User: The target is the bacterial large ribosomal subunit protein uL18.

Target sequence: MKSKPTTTNELRKRRHARVRATVKGTAERPRLAVFRSNRFISVQLIDDTVGKTIVASHGREFKGSQSVQARAVGSAIAKAAKAKGITAVVFDRGGYRYGGQVKVLADTAREGGLTF

Starting antibody Fv, numbered sequentially along each chain: VH: DVQLQESGPSLVKPSQTLSLTCSVTGDSVSSAYWSWIRKFPGNRLEYMGYVNNGGGARYNPSLKSRISITRDTSKNQYYLDLNSVTTEDTATYYCANYLTTYWGQGTLVTVSA VL: DIVLTQSPATLSVTPGNSVSLSCRASQSVDIVLHWYQQKSHESPRLLIKYAEDRESGIPSRFRGRGRGTRFRLSINSVETEDFGMYFCQQHEEDPRTFGGGTKLEIK

Co-folded model of the target and the binder:
Amino acid sequence: MKSKPTTTNELRKRRHARVRATVKGTAERPRLAVFRSNRFISVQLIDDTVGKTIVASHGREFKGSQSVQARAVGSAIAKAAKAKGITAVVFDRGGYRYGGQVKVLADTAREGGLTF
Amino acid sequence: DVQLQESGPSLVKPSQTLSLTCSVTGDSVSSAYWSWIRKFPGNRLEYMGYVNNGGGARYNPSLKSRISITRDTSKNQYYLDLNSVTTEDTATYYCANYLTTYWGQGTLVTVSA
Amino acid sequence: DIVLTQSPATLSVTPGNSVSLSCRASQSVDIVLHWYQQKSHESPRLLIKYAEDRESGIPSRFRGRGRGTRFRLSINSVETEDFGMYFCQQHEEDPRTFGGGTKLEIK
């Protein structure tokens, strides 16, 4: 019996492919890339010119609601970026909607001093 | 402790530019995003816009041709300029951080002939 | 712009009783809704962020709930210091917008 593909994940991957066509991180202005699962939100700063993750923060490292995790991840990545002299980033929402938890992360990163 | 203090004229004539200063202590203007908000008579609040830590600004579309938010990092201040004011711009003006968790005390600006 | 409608406009209560304030959005704001208190001659004070998360230093008698278009702020056992204006704010979409407020006053 042939199972149906995962429509939601396939649609997200298509959206992300379109974003990646135009979003490119550098050492000077790395890509702030978001990944979401059902339970966690995570983020990486990526230099796409050399394929290197500069810093990362994972929601599994923080306890609390998804809102609390998104804020903690946003704050942590902003702090880690600033420690490496990075203030400007290119935001990559990972094919997710820019709303809810993704917006919480983004706004907290802005409050922590990342420009995007 | 971050503190924000608005300053500027309390009376502005119609058609003139309303210009306000926010003085920031306890944090650097260049390290964060900073907001302006106003409260009209009758308790209606309006978010006006922000300047980011690189000096770029974003504005409420309702104000976009009239508003400018700028900063001076050497004075640790940021500014509101609102052009071509009318009596409908009479409000208490607040400066605040990006997430609006800290607010200045507010300054009432009356637009009257 | 997203319109936030707060109800009731005025709420009269005897200290010690509990109240609930409503904020409704014209479209979904997910969890990106915040509650502020403003007393006479003071600046707004953040109480609840992201629908349910109490700001540091805010007493536990304040409790937020909601997601999407319907939100409530509960104040359990109102104290005399709680009287004033209460505003909700959304930042799911720009421009950020505020509700028209609920005045909490002594009965």

Model: All structures and binding outcomes here are predictions from modelled complexes, not measurements.

User: Tell me whether the light H91N change tends to improve or spoil binding to the target.

Model: It tends to spoil predicted binding. In CDR-L3, light His91 rests against the target's Lys103 and hydrogen-bonds to it through both backbone and side chain. Asparagine keeps those bonds and adds one to target Asp107, but gives up the packing. The ring's fit against the lysine may be worth more than the extra polar contact. The starting design remains the parent.

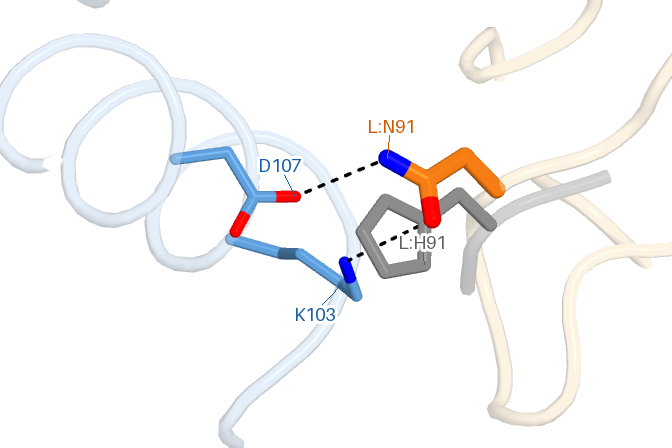
Light H91N beside target Lys103 and Asp107, with the old side chain gray, the new one orange and the target's residues blue. Throughout, dashed lines are the polar contacts of just the one model drawn; the description keeps to bonds found in a majority of the models.

User: Does heavy L99F weaken binding?

Model: Yes, predicted binding falls sharply, so the leucine stays. Heavy Leu99, in CDR-H3, lies against target Glu111 and bonds to it through its backbone. The phenylalanine variant has no reliable modelled pose, so its contacts are unknown. Perhaps the larger, rigid ring cannot fit where the loop comes so close to the target helix.

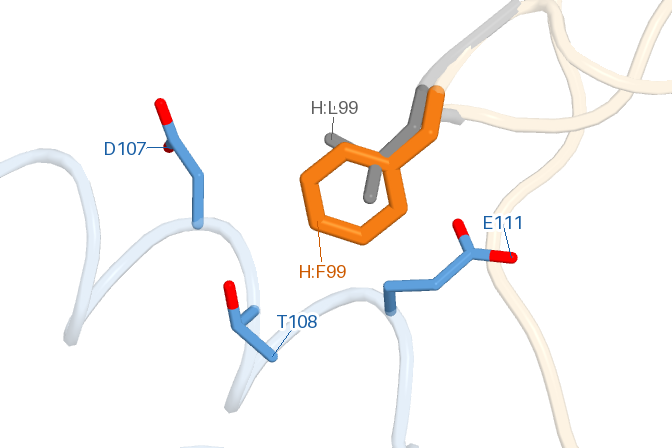
Heavy L99F laid onto the parent's pose, with target Asp107, Thr108 and Glu111.

User: In which direction does heavy Y98R push binding?

Model: Far downward, according to the prediction. Heavy Tyr98, also in CDR-H3, hydrogen-bonds to target Asp107 and packs against both that residue and Arg110. With arginine, the complex cannot be placed with confidence. An arginine could in principle pair with the aspartate, but losing the ring and bringing a positive charge near target Arg110 may outweigh that. The parent is unchanged.

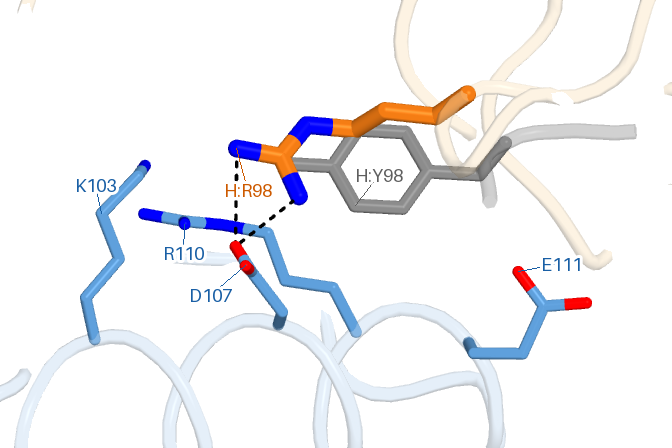
Heavy Y98R with target Lys103, Asp107, Arg110 and Glu111.

User: Does light Y50F tend to improve binding or spoil it?

Model: It is predicted to spoil it, and the change is dropped. Light Tyr50 in CDR-L2 sits against target Arg71 and Val104, and phenylalanine does the same. Only the hydroxyl is removed, which suggests that it contributes something, but the contacts do not show what.

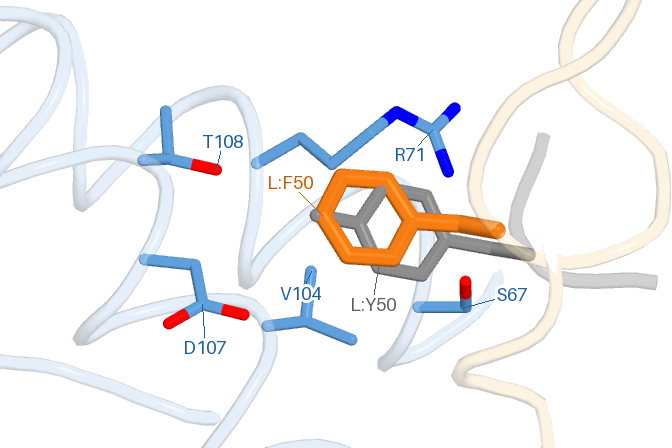
Light Y50F among target Ser67, Arg71, Val104, Asp107 and Thr108.

User: Does heavy A32K weaken binding?

Model: No, it strengthens predicted binding. Heavy Ala32 in CDR-H1 makes no lasting contact with the target, while the longer lysine just reaches target Glu111. Attraction between the opposite charges is a plausible reason, though so faint a contact leaves that uncertain. This variant becomes the parent.

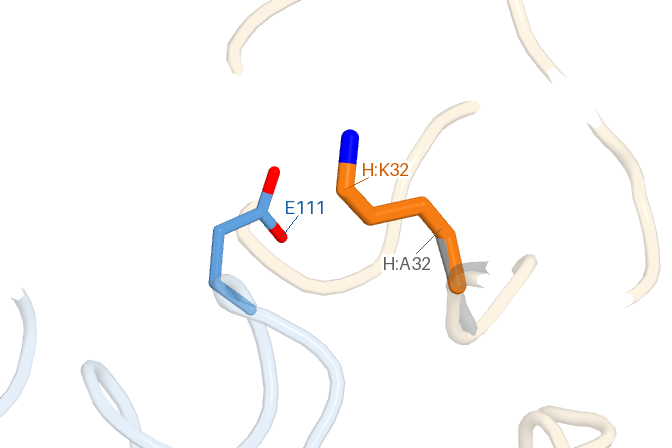
Heavy A32K with target Glu111.

User: Which way does heavy Y33K push binding?

Model: Steeply downward in the model. Heavy Tyr33 in CDR-H1 lies across target Arg110, Leu114 and Thr115, and hydrogen-bonds to the target backbone at Leu114 and Phe116. Lysine keeps the Arg110 contact and the Leu114 bond and adds a bond to Thr115, but loses the Phe116 bond and the packing along that loop.

Other contacts shift too: despite some gains, the bond from heavy Tyr98 to target Asp107 disappears, as does the side-chain bond from light His91 to target Lys103. The tyrosine probably helps seat the wider interface, and the parent keeps it.

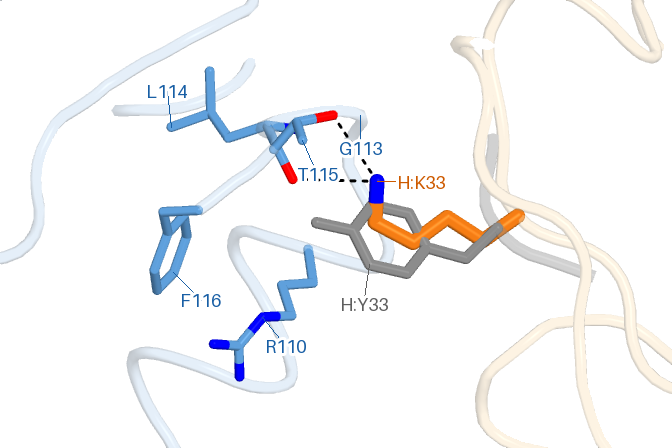
Heavy Y33K with target Arg110, Gly113, Leu114, Thr115 and Phe116.

User: Let me know whether light V32F tends to improve or spoil binding.

Model: It seems to do neither in the prediction. Light Val32 in CDR-L1 only grazes target Gly100 and Val104, whereas phenylalanine presses on both and on target Lys103. Meanwhile, heavy Tyr98 loses its hold on target Asp107, light Asp30 leaves target Gly100, and light Lys49 comes near the similarly charged target Arg71. The local gain and the wider losses appear to cancel, so valine stays.

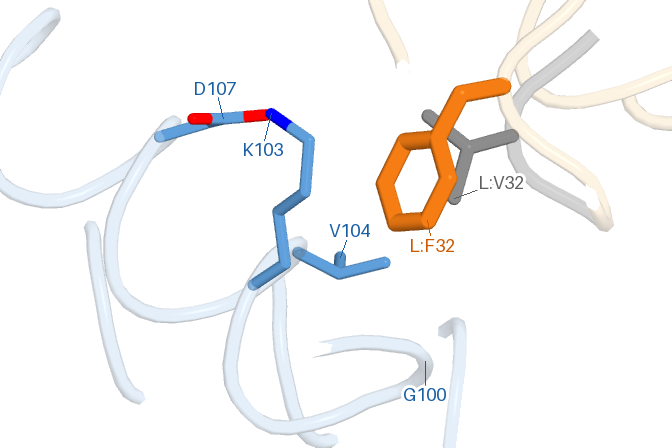
Light V32F with target Gly100, Lys103, Val104 and Asp107.

User: Does light I31F weaken binding?

Model: No, it is predicted to strengthen it. Light Ile31 in CDR-L1 packs only against target Ser67. Phenylalanine keeps that contact and extends to target Gly100, Gln101 and Val104. Light Val32 also settles against target Val104, and light Arg67 in the framework gains a hydrogen bond to target Gln66, although light Lys49 approaches target Arg71.

The ring seems to bridge two helical stretches of the target without costing existing contacts. This variant, carrying heavy A32K as well, becomes the parent.

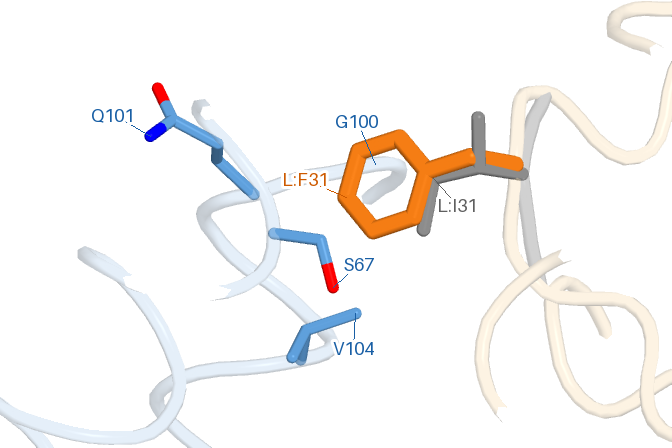
Light I31F with target Ser67, Gly100, Gln101 and Val104.

User: In which direction does light E93S push binding?

Model: Nowhere; predicted binding stays about where it is. Light Glu93 in CDR-L3 merely brushes target Lys103, and serine has no steady partner on the target. The glutamate apparently contributes little despite its complementary charge. The change is not carried forward.

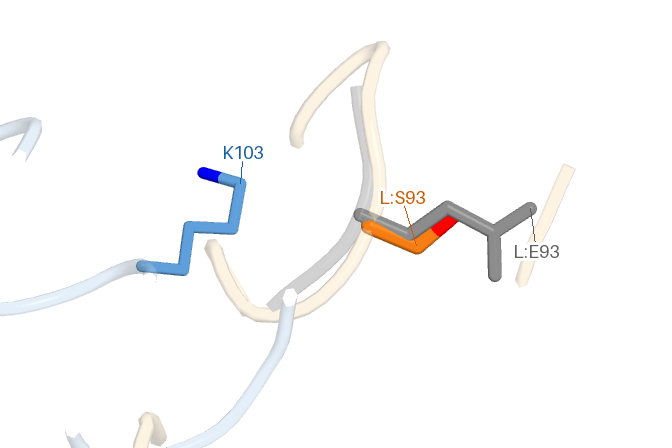
Light E93S with target Lys103.

User: Is heavy Y33E likely to improve binding or spoil it?

Model: It is predicted to spoil it badly. Of heavy Tyr33's contacts, glutamate retains only the packing against target Arg110, losing those with Leu114, Thr115 and Phe116. Heavy Lys32 and Asn53 pick up contacts, but heavy Tyr98 stops packing against target Arg110 and Glu111, and heavy Leu99 loses its backbone bond to that glutamate.

Since either charge fares poorly here, the position probably depends on tyrosine's broad ring and its bonds to the target backbone. The parent stands.

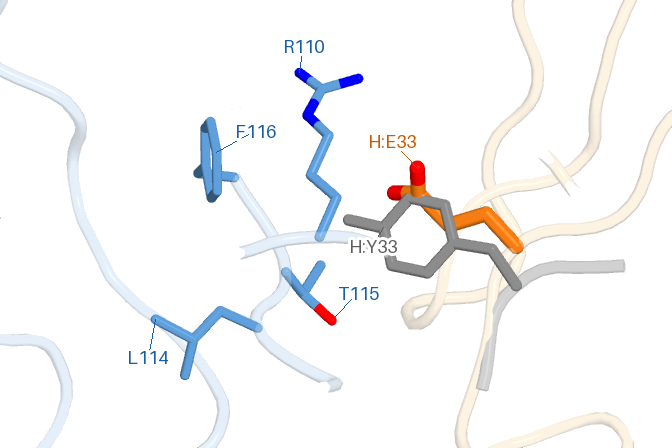
Heavy Y33E with target Arg110, Leu114, Thr115 and Phe116.

User: Does light Y50W weaken binding?

Model: Yes, in the model it does. Tryptophan keeps the tyrosine's contacts with target Arg71 and Val104 and also reaches Thr108. Light Lys49 moves away from target Arg71, but the parent's salt bridge between light Asp94 and target Lys103 is lost. As with phenylalanine, an aromatic ring alone seems insufficient, even when it touches more of the target. Tyrosine is retained.

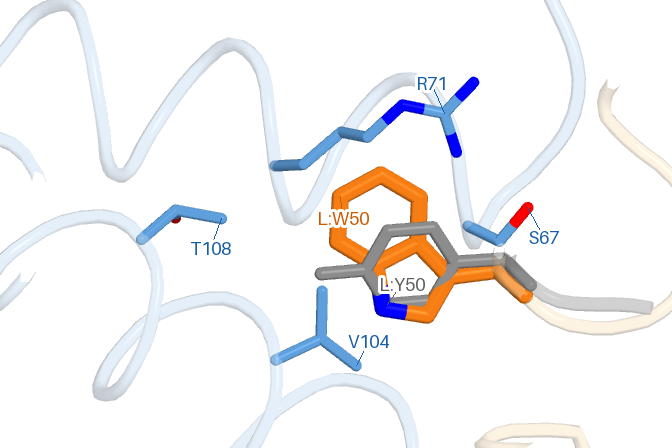
Light Y50W with target Ser67, Arg71, Val104 and Thr108.

User: Which way does light D30R move binding?

Model: Downward, by a large predicted margin. Light Asp30 in CDR-L1 rests against target Gly100. Arginine does too, but brings its positive charge close to target Arg36. Light Val32 also loses its packing against target Val104, light Arg67 its bond to target Gln66, and light Asp94 its salt bridge to target Lys103. Charge repulsion plausibly unsettles this side of the interface, and the aspartate stays.

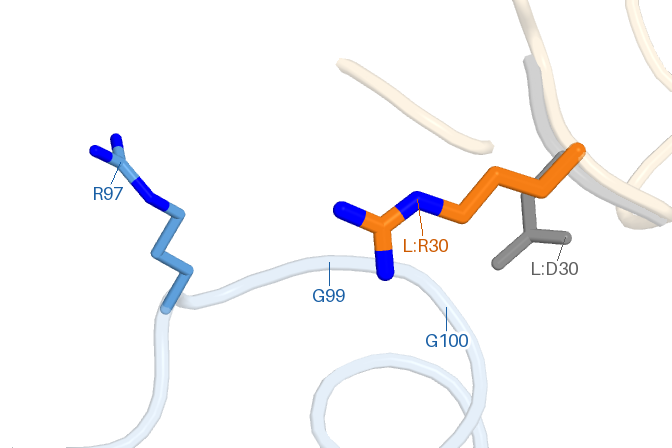
Light D30R with target Arg97, Gly99 and Gly100.

User: Tell me whether heavy N52L tends to help or hurt binding.

Model: It tends to hurt predicted binding, so the parent is kept. Heavy Asn52 in CDR-H2 makes only glancing contact with target Thr115, as does leucine. Farther away, light Tyr50 gains contact with target Ser67, and light Asp94 loses its salt bridge to target Lys103. The local contacts do not explain the decline, though the polar asparagine might help shape its own loop.

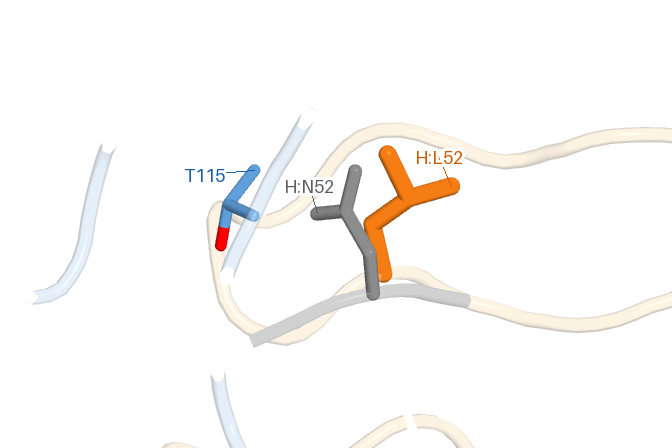
Heavy N52L with target Thr115.

User: Does light V32I weaken binding?

Model: No, computed binding looks essentially unaffected. In the current parent, light Val32 packs against target Val104, and the slightly larger isoleucine reaches Gly100 as well. However, the links from light Arg67 to target Gln66 and from light Asp94 to target Lys103 disappear. Added bulk here again seems to trade one contact for another, and the change is not adopted.

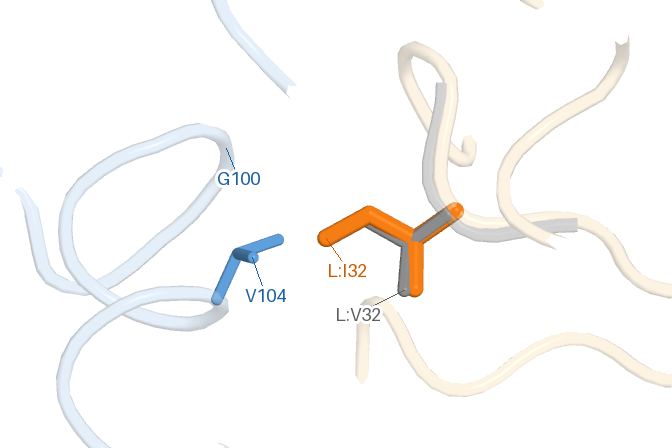
Light V32I with target Gly100 and Val104.

User: In which direction does light Y50M push binding?

Model: Strongly downward, as modelled. Methionine still touches the tyrosine's partners, target Arg71 and Val104. Light Lys49 now packs against that arginine, and light Asp94 loses its salt bridge to target Lys103. The drop is larger than with either aromatic replacement, suggesting that a flat ring matters here and that tyrosine's particular shape or hydroxyl adds something more. The parent keeps light Tyr50.

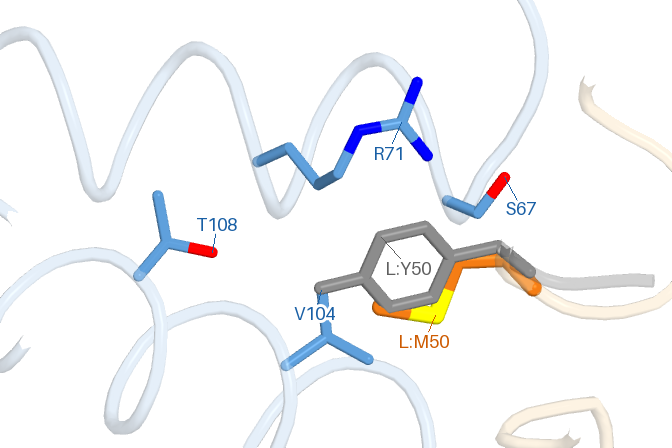
Light Y50M with target Ser67, Arg71, Val104 and Thr108.

User: Which design comes out best overall?

Model: The one carrying heavy A32K and light I31F. It is predicted to bind far better than the starting design, and its interface is modelled with confidence.

Final sequence: VH: DVQLQESGPSLVKPSQTLSLTCSVTGDSVSSKYWSWIRKFPGNRLEYMGYVNNGGGARYNPSLKSRISITRDTSKNQYYLDLNSVTTEDTATYYCANYLTTYWGQGTLVTVSA VL: DIVLTQSPATLSVTPGNSVSLSCRASQSVDFVLHWYQQKSHESPRLLIKYAEDRESGIPSRFRGRGRGTRFRLSINSVETEDFGMYFCQQHEEDPRTFGGGTKLEIK

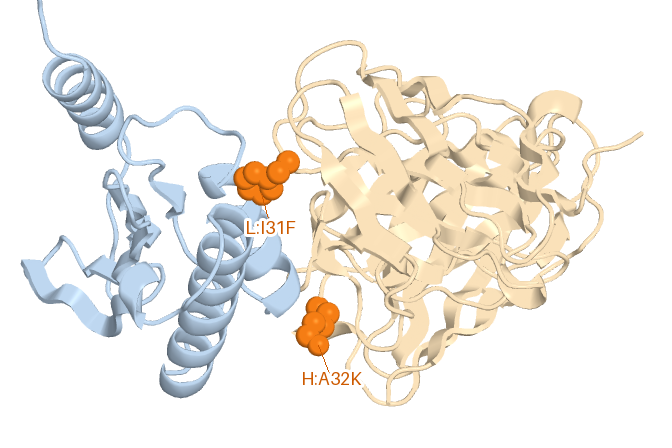
The whole final complex, with the target pale blue, the binder pale orange and the side chains changed by heavy A32K and light I31F as orange spheres.

User: What does this target want from a binder?

Model: On the heavy chain, the predictions favor tyrosines that both pack and hydrogen-bond: Tyr33 against target Arg110 and the loop from Leu114 to Phe116, and Tyr98 against the target helix at Asp107, Arg110 and Glu111. Heavy Asn97 and the backbone of heavy Leu99 also bond to that glutamate, and lysine is preferred to alanine nearby at heavy position 32. Heavy Asn53 bonds to target Gly113 and Thr115.

On the light chain, they favor phenylalanine at 31, spanning target Ser67 and Val104, and tyrosine at 50 against target Arg71 and Val104. Light His91 holds target Lys103. Acidic side chains complement the basic surface, with light Asp53, Glu92 and Asp94 pairing with target Arg71, Arg97 and Lys103 respectively, though no variant tests those residues directly. Light positions 32 and 93 tolerate the changes tried without benefiting.

The predictions disfavor charged replacements for those heavy tyrosines, phenylalanine at heavy 99, leucine at heavy 52, arginine at light 30, asparagine at light 91 and every replacement tried for light Tyr50. Extra packing appears to pay only when the surrounding contacts survive.